The target was a bacterial nucleotidyltransferase, or possibly one domain of it: MNRRDVLSEIRNLKLPAGEYIVVGGAALAARGIRDTDDIDIVVTQSLFAELERAGWALKIRPNGKPGLHRGRVEAYLDVNCGDFERSTPWLLAHAELVDEIPVIDLETLARFKAGYGREKDVQDLRLIAKHLLMKDAAGEGAA

The starting binder was a nanobody, numbered here sequentially along its chain: DVQLQASGGGSVQAGGSLRLSCVASQNLSINYMRGWYRQVPGSQRERVALIIGNFTEAAGSVEGRFTISRDNAKNSIYLQMNNLKPEDSAVYYCRATLDGVYWGQGTQVTVSS

In silico complex, binder last:
């Protein structure tokens, strides 16, 4: 899924504003940095309950916490990895809008990926750093 | 609360070199995004170079001329600036992210032609 696919898929979910944020590889795809195979979102407790009632399939993560999935979309209450934590209210308050879609900021995403430390996360850190350092990139560092 | 102290700025002629230092008041973990930024009066701060864990990268405008490094035993990061140009003249700030964003006070770099 490229930028267009990710943004279209999220819009078709018609999720309530202020209740979710796009994270992981989908956050990179939404910015045109790389493609992704799936869409990870962090949601409020209220939205999580709503999605479960709407028939999203329950999946228990390796850390024992619940997740929900439908197709390529996975919903979590948090993405904390033990070494780096950000509360869901904090993530929602600091979301960046990409074509009106709330997406995790790249600095926070980079910190999560540095905490995970897998080879693919290191590759993503390079892409994020190059994107953040592009002086002529539209909207980079703009206030 | 983290405090950052930047130093090493000064005046130099074009083609010269400077080494900036930034000392943190506490140990920085591998999970911190650390970096050097610069600002010319009337403009926004721009990113110059970044560290995340063992990964480092510099902006395209300074690639091959500027190198960011760290010494975790000294709670320090550095910016080696070689082949300086007048357009590199700015206030340079170090930045670290922990439970919040922390900035150094800045150090002036002035490059004369």
């Amino acid at each position: 899924m490229n930028r267009r696919d990710v943004l279209s898929e999220i819009r078709n979910l018609k999720l309530p504003a202020g209740e979710y944020i796009v994270v992981g590889g989908a956050a990179l795809a939404a910015r045109g940095i790389r493609d992704t195979d799936d869409i990870d979102i962090v949601v409020t407790q209220s939205l999580f309950a709503e999605l479960e009632r709407a028939g999203w399939a329950l999946k228990i993560r390796p850390n024992g916490k619940p997740g929900l999935h439908r197709g390529r979309v996975e919903a979590y209450l948090d993405v904390n990895c033990g070494d780096f934590e950000r509360s869901t209210p904090w993530l929602l308050a600091h979301a960046e809008l990409v074509d009106e879609i709330p997406v995790i900021d790249l600095e926070t995403l980079a910190r999560f990926k540095a905490g995970y430390g897998r080879e693919k996360d290191v590759q993503d850190l390079r892409l994020i750093a190059k994107h953040l350092l592009m002086k002529d990139a539209a909207g980079e560092g703009a206030a | 609360d983290v405090q950052l102290q930047a130093s090493g700025g000064g005046s130099v002629q074009a083609g010269g070199s400077l080494r900036l230092s930034c000392v943190a008041s506490q140990n920085l973990s591998i999970n911190y995004m650390r970096g050097w930024y610069r600002q010319v009066p009337g403009s926004q701060r721009e990113r110059v170079a970044l560290i995340i864990g063992n990964f480092t990268e510099a902006a395209g405008s300074v690639e091959g001329r500027f190198t960011i490094s760290r010494d975790n035993a000294k709670n320090s990061i550095y910016l080696q600036m070689n082949n300086l140009k007048p357009e590199d003249s700015a206030v340079y700030y170090c930045r670290a992210t922990l439970d919040g964003v922390y900035w150094g006070q800045g150090t002036q770099v002035t490059v004369s032609s």

Let's begin with the site. On the target, a helical surface offered the nonpolar side chains of A110, A114, L125, A129, L132 and L133. Around them lay charged residues: E107, R111, R126 and K130 in helices, and R86, K135 and E140 in loops. All the structures and effects that follow were computed from models of the interface, and none was measured.

## Position 52, asparagine

With I to N at position 52 in place, predicted binding was far weaker than for the parent sequence, meaning the best design so far. The binder's I52, in CDR2, had packed against target A110 and L125, and the mutant had no reliable docked position. A polar amide probably suited that greasy patch poorly.

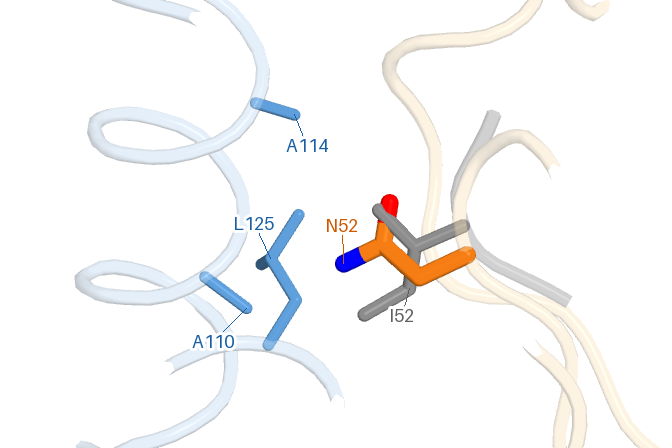
I to N at position 52 near target A110, A114 and L125, with the old side chain gray, the new one orange and target residues blue. Here and below, any dashes link polar atoms that lie close in one sampled model; the description keeps to bonds found in a majority of the models.

## Position 57, lysine

The sequence containing E to K at position 57 was predicted to bind more loosely. In CDR2, E57 had rested against target A129, K130 and L133. Lysine lost K130, and the salt bridge from binder R47 to target E140 also disappeared. A positive charge was plausibly unwelcome near the target's K130 and R126.

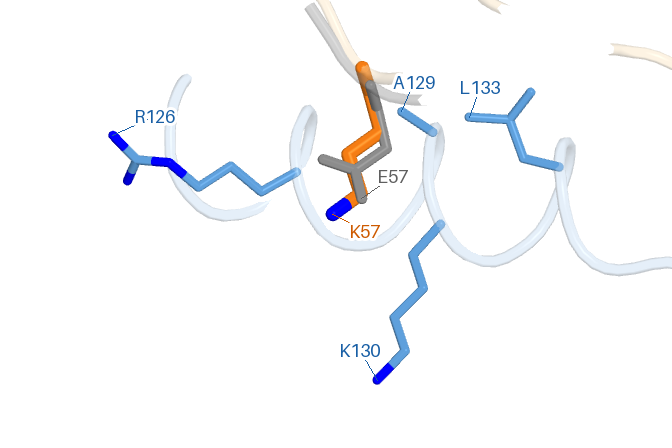
E to K at position 57, with target R126, A129, K130 and L133.

## Position 95, leucine

R to L at position 95 greatly weakened computed binding. This CDR3 arginine had formed a salt bridge with target E107. Leucine could offer no such pairing, which may be why the mutant could not be placed confidently.

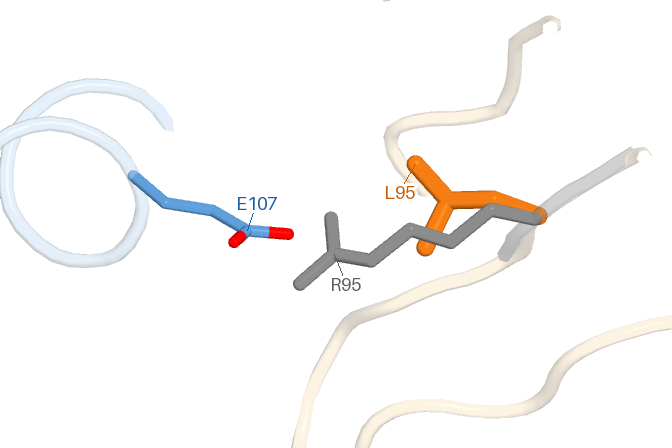
R to L at position 95, overlaid on the parent's pose, with target E107.

## Position 52, arginine

I to R at position 52 likely made the nanobody a much looser binder. Isoleucine's packing against target A110 and L125 gave way to an uncertain pose. Together with asparagine, this suggested that the patch wanted a hydrocarbon side chain.

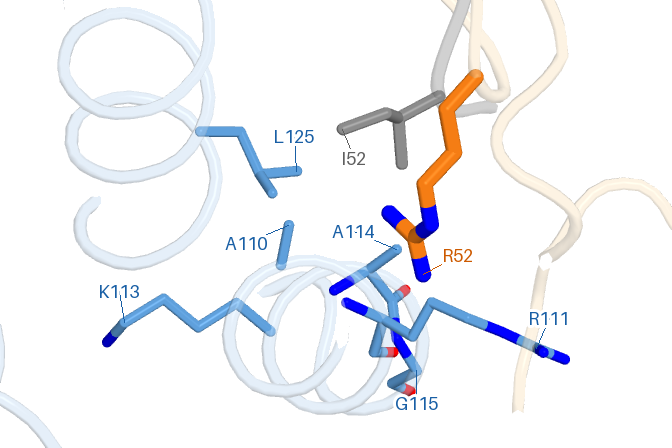
R replacing I at position 52, overlaid on the parent's pose, with target A110, R111, A114 and L125 among the residues drawn.

## Position 99, tryptophan

With D to W at position 99, modelled binding was far weaker. D99, in CDR3, had only grazed target R86, yet the mutant had no dependable pose. So light a contact did not explain so large a loss.

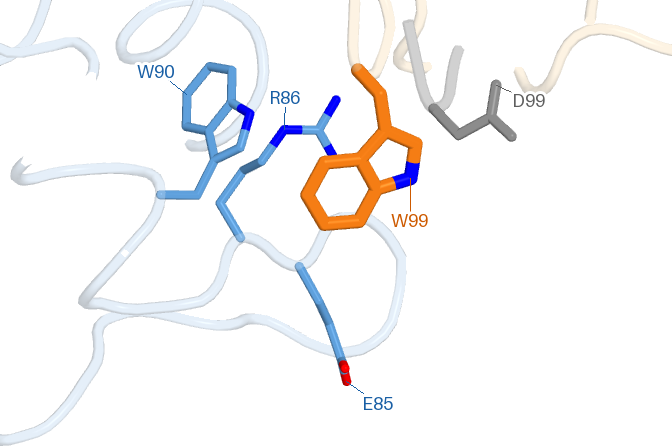
D to W at position 99, with target E85, R86 and W90.

## Position 99, leucine

The mutant carrying D to L at position 99 was predicted to bind much more loosely, again without a trustworthy pose. Perhaps a bulky, nonpolar group fitted badly near target R86, or disturbed the binder's own loop.

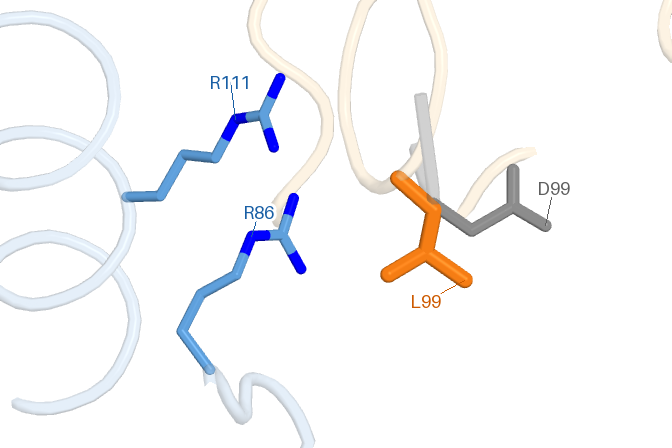
D to L at position 99, with target R86 and R111.

## Position 50, proline

L to P at position 50 sharply weakened predicted binding. L50, in CDR2, had packed against target L132 and L133, and the mutant found no convincing placement. Losing that leucine-to-leucine packing was a likely cause, and proline may also have strained the backbone.

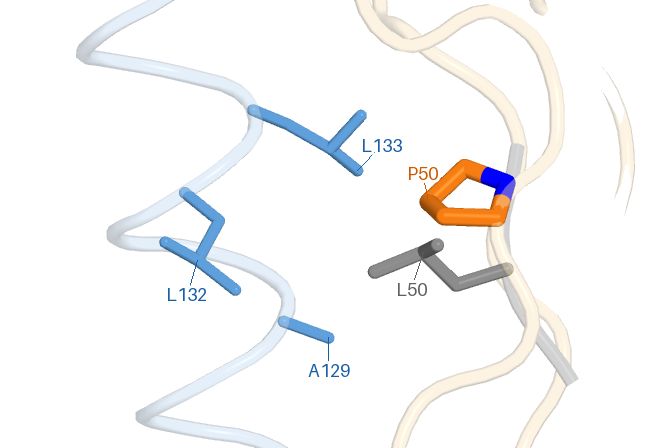
L to P at position 50, with target A129, L132 and L133.

## Position 33, leucine

M to L at position 33 likely made for a looser binder. This CDR1 methionine had lain against target E107, whereas the mutant's pose was uncertain. Both residues are hydrophobic, so branched leucine may simply have lacked methionine's reach and flexibility.

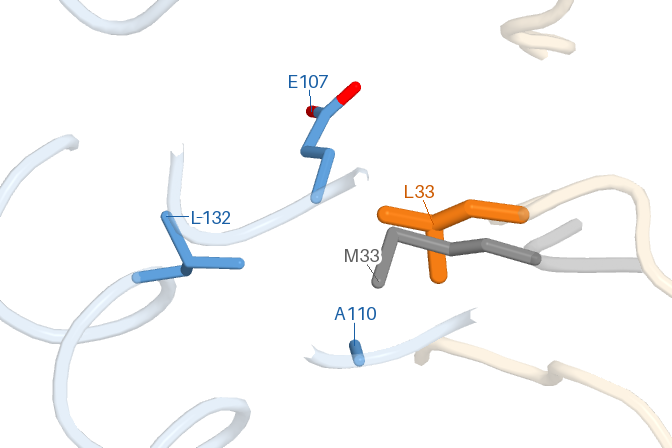
M to L at position 33, with target E107, A110 and L132.

## Position 59, isoleucine

With A to I at position 59, computed binding was weaker than the parent's. The small CDR2 alanine had sat against target L133, and isoleucine yielded no reliable complex. There may have been little use for added bulk here.

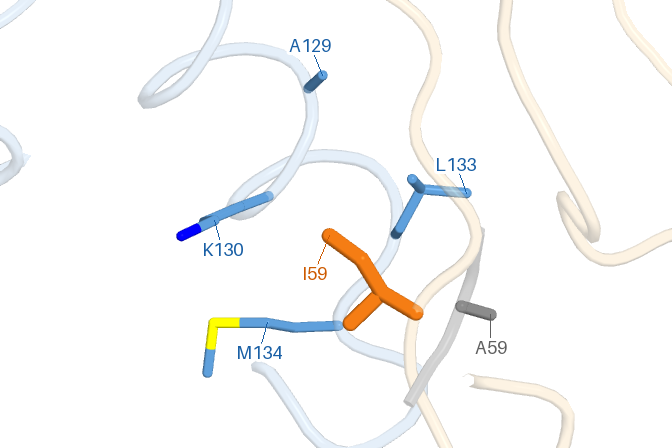
A to I at position 59, overlaid on the parent's pose, with target A129, K130, L133 and M134.

## Position 55, valine

The sequence containing F to V at position 55 was predicted to bind much more tightly. In CDR2, phenylalanine had touched target L125, R126 and A129, and valine kept L125 and R126. Meanwhile, binder E57 left target L133 and gained packing and a salt bridge with R126. Removing the ring may have let those charges meet. This mutant became the parent sequence.

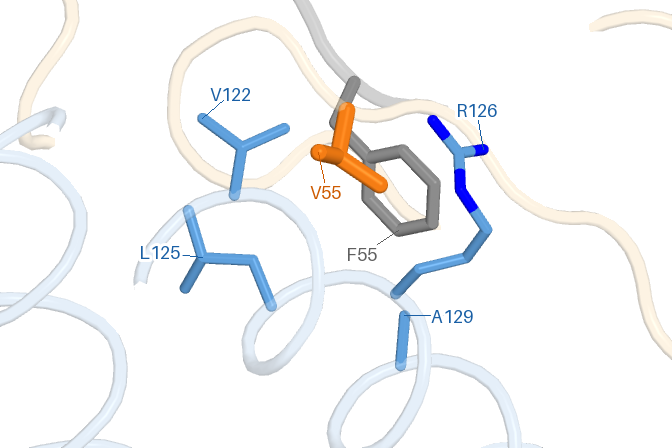
F to V at position 55, with target V122, L125, R126 and A129.

## Position 50, glycine

L to G at position 50 severely weakened modelled binding and left the pose unresolved. Glycine had no side chain to lay against target L132 and L133. As with proline, we could suspect both lost packing and an altered backbone.

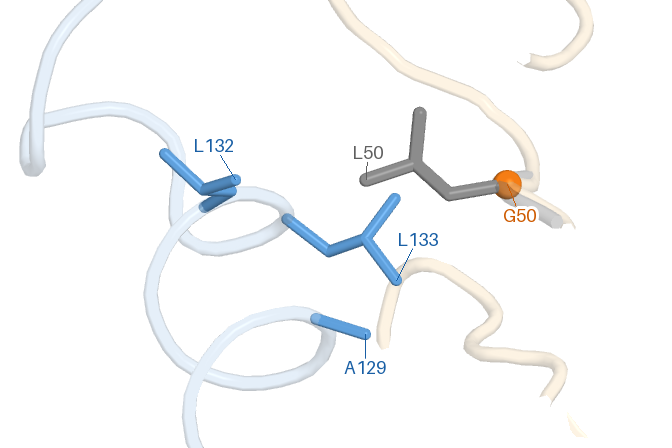
L to G at position 50, overlaid on the parent's pose, with target A129, L132 and L133.

## Position 59, tyrosine

A to Y at position 59 likely produced a far looser binder. Tyrosine kept alanine's contact with target L133 and reached M134 and A137. Binder R47 gained a salt bridge and other contacts with target D136, while binder E46 lost its bridge to target K135. So added contacts did not guarantee a better prediction. Like isoleucine, the larger residue may have disturbed the fit.

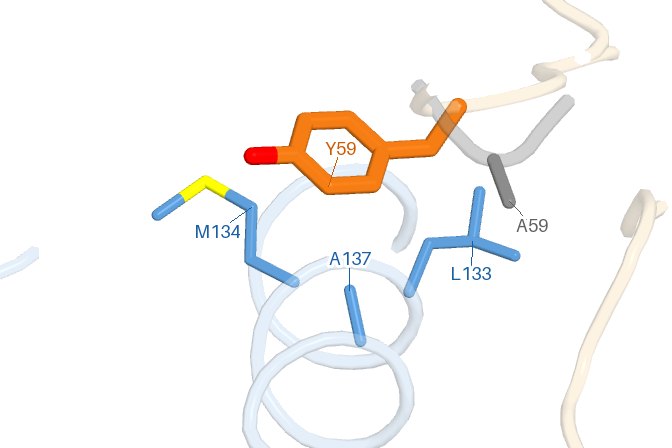
A to Y at position 59, with target L133, M134 and A137.

## Position 57, tyrosine

With E to Y at position 57, predicted binding fell far below the parent's. Glutamate had by now been bridging to target R126 while touching A129 and K130, and tyrosine gave no credible pose. Both replacements here removed the negative charge, suggesting that this basic neighborhood favored an acid.

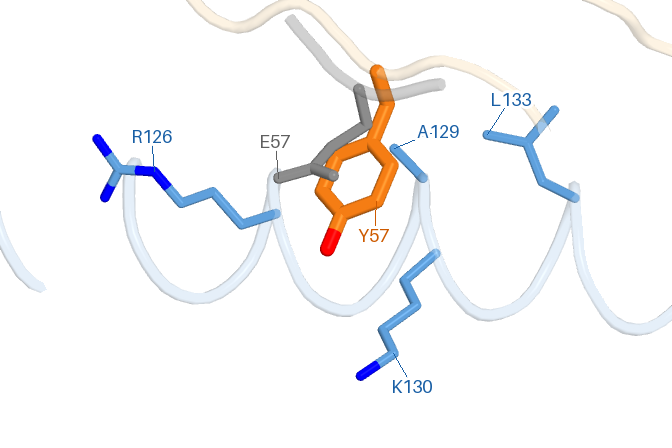
E to Y at position 57, with target R126, A129, K130 and L133.

## Position 98, aspartate

The sequence containing L to D at position 98 bound far more tightly in the predictions. In CDR3, L98 had hydrogen-bonded to target R111 through its backbone, while aspartate merely brushed R86. In CDR1, binder N31 gained packing against target R111 and A114, and binder Y32 against F84. The binder also lost the E46 bridge to K135, the I52 contact with A129 and the T97 hydrogen bond to E107.

Aspartate's own contact hardly explained the gain, though an acid near the target's arginines may have helped the loops settle. This mutant became the parent sequence, retaining V55.

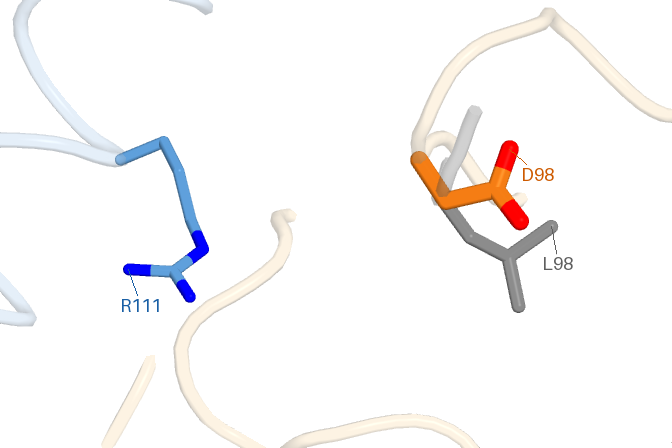
L to D at position 98, with target R111.

## Position 95, tyrosine

R to Y at position 95 weakened predicted binding. Arginine had been bridging to both target E107 and E140, whereas tyrosine made no lasting contact. Binder N31 gained hydrogen bonds to target R111 and packing on F84 but left A114, and binder Y32 lost F84 and R111. As with leucine, the missing positive charge seemed the likeliest cause.

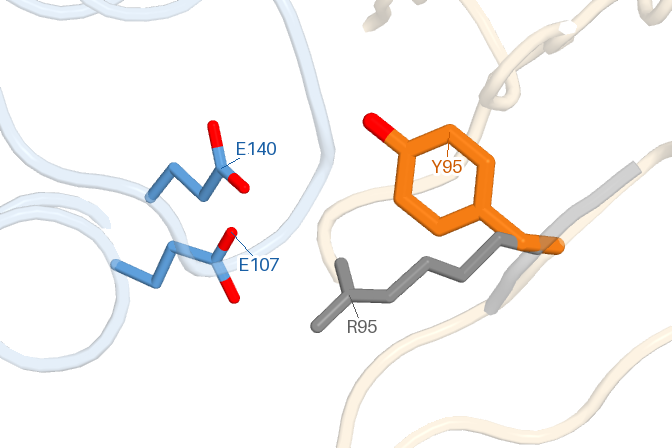
R to Y at position 95, with target E107 and E140.

## Position 99, glycine

D to G at position 99 likely made the binder neither tighter nor looser, and the parent was kept. Aspartate now had a salt bridge to target R86, which glycine scarcely reached, so that bridge appeared dispensable. The trouble with tryptophan and leucine was therefore perhaps their nonpolar bulk, although they were tried in an earlier parent.

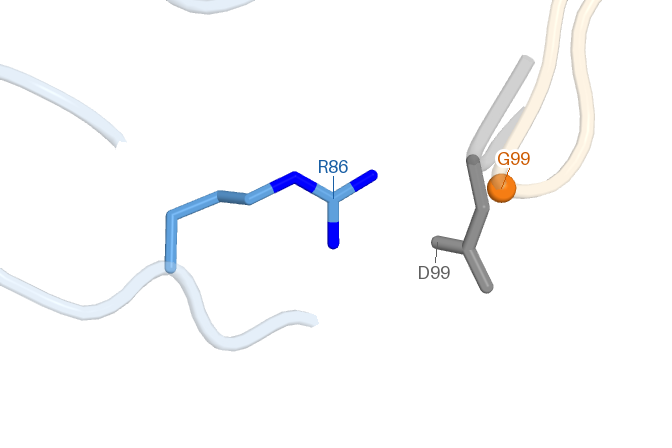
D to G at position 99, with target R86.

## Position 58, serine

With A to S at position 58, computed binding was about the same, and alanine stayed. Either residue at this CDR2 position only skimmed target L133, so the added hydroxyl probably had little to act on.

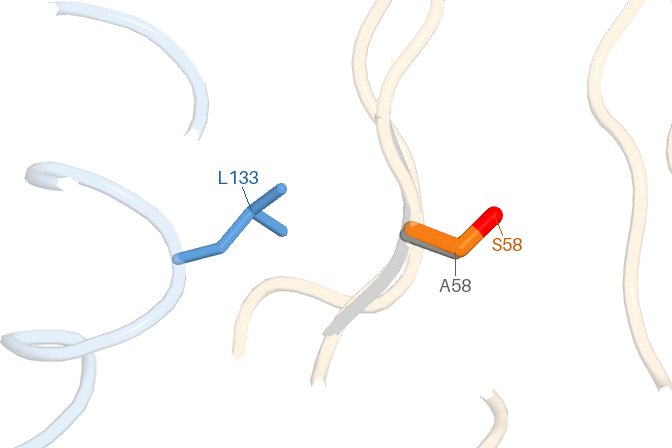
A to S at position 58, with target L133.

## The resulting design

The best design combined F to V at position 55 with L to D at position 98. It had a confidently modelled interface and was predicted to bind far more tightly than the starting nanobody.

Its sequence was: DVQLQASGGGSVQAGGSLRLSCVASQNLSINYMRGWYRQVPGSQRERVALIIGNVTEAAGSVEGRFTISRDNAKNSIYLQMNNLKPEDSAVYYCRATDDGVYWGQGTQVTVSS

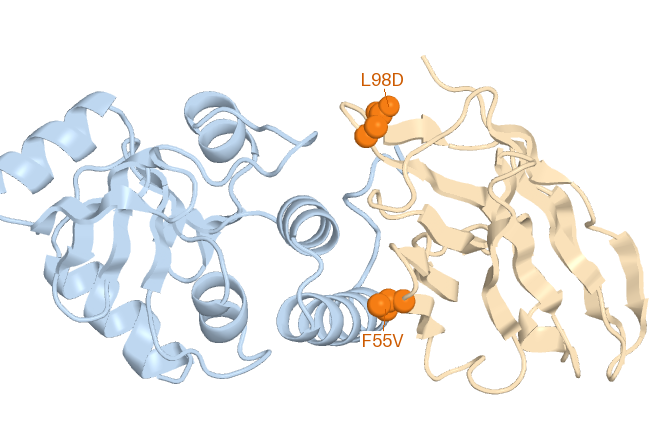
The whole final complex, with the target pale blue, the binder pale orange and the side chains that differ from the start as orange spheres.

So what did this target want? The predictions favored a hydrophobic center, with binder L50 against target A129, L132 and L133, and binder I52 against A110, A114 and L125. They preferred compact valine to phenylalanine at binder position 55, flexible methionine to leucine at 33, and small alanine at 59.

Around that center, they favored complementary charges: binder E57 facing target R126, binder R95 facing E107 and E140, and aspartate at 98 near the target's arginines. Framework residues, including Y37 and R47, also met target E140, but were never varied. Position 58 tolerated serine, and position 99 tolerated glycine.

The changes to avoid, by these predictions, were polar or charged residues at 52, proline or glycine at 50, loss of the charge at 57 or 95, and bulky nonpolar or aromatic side chains at 59 or 99.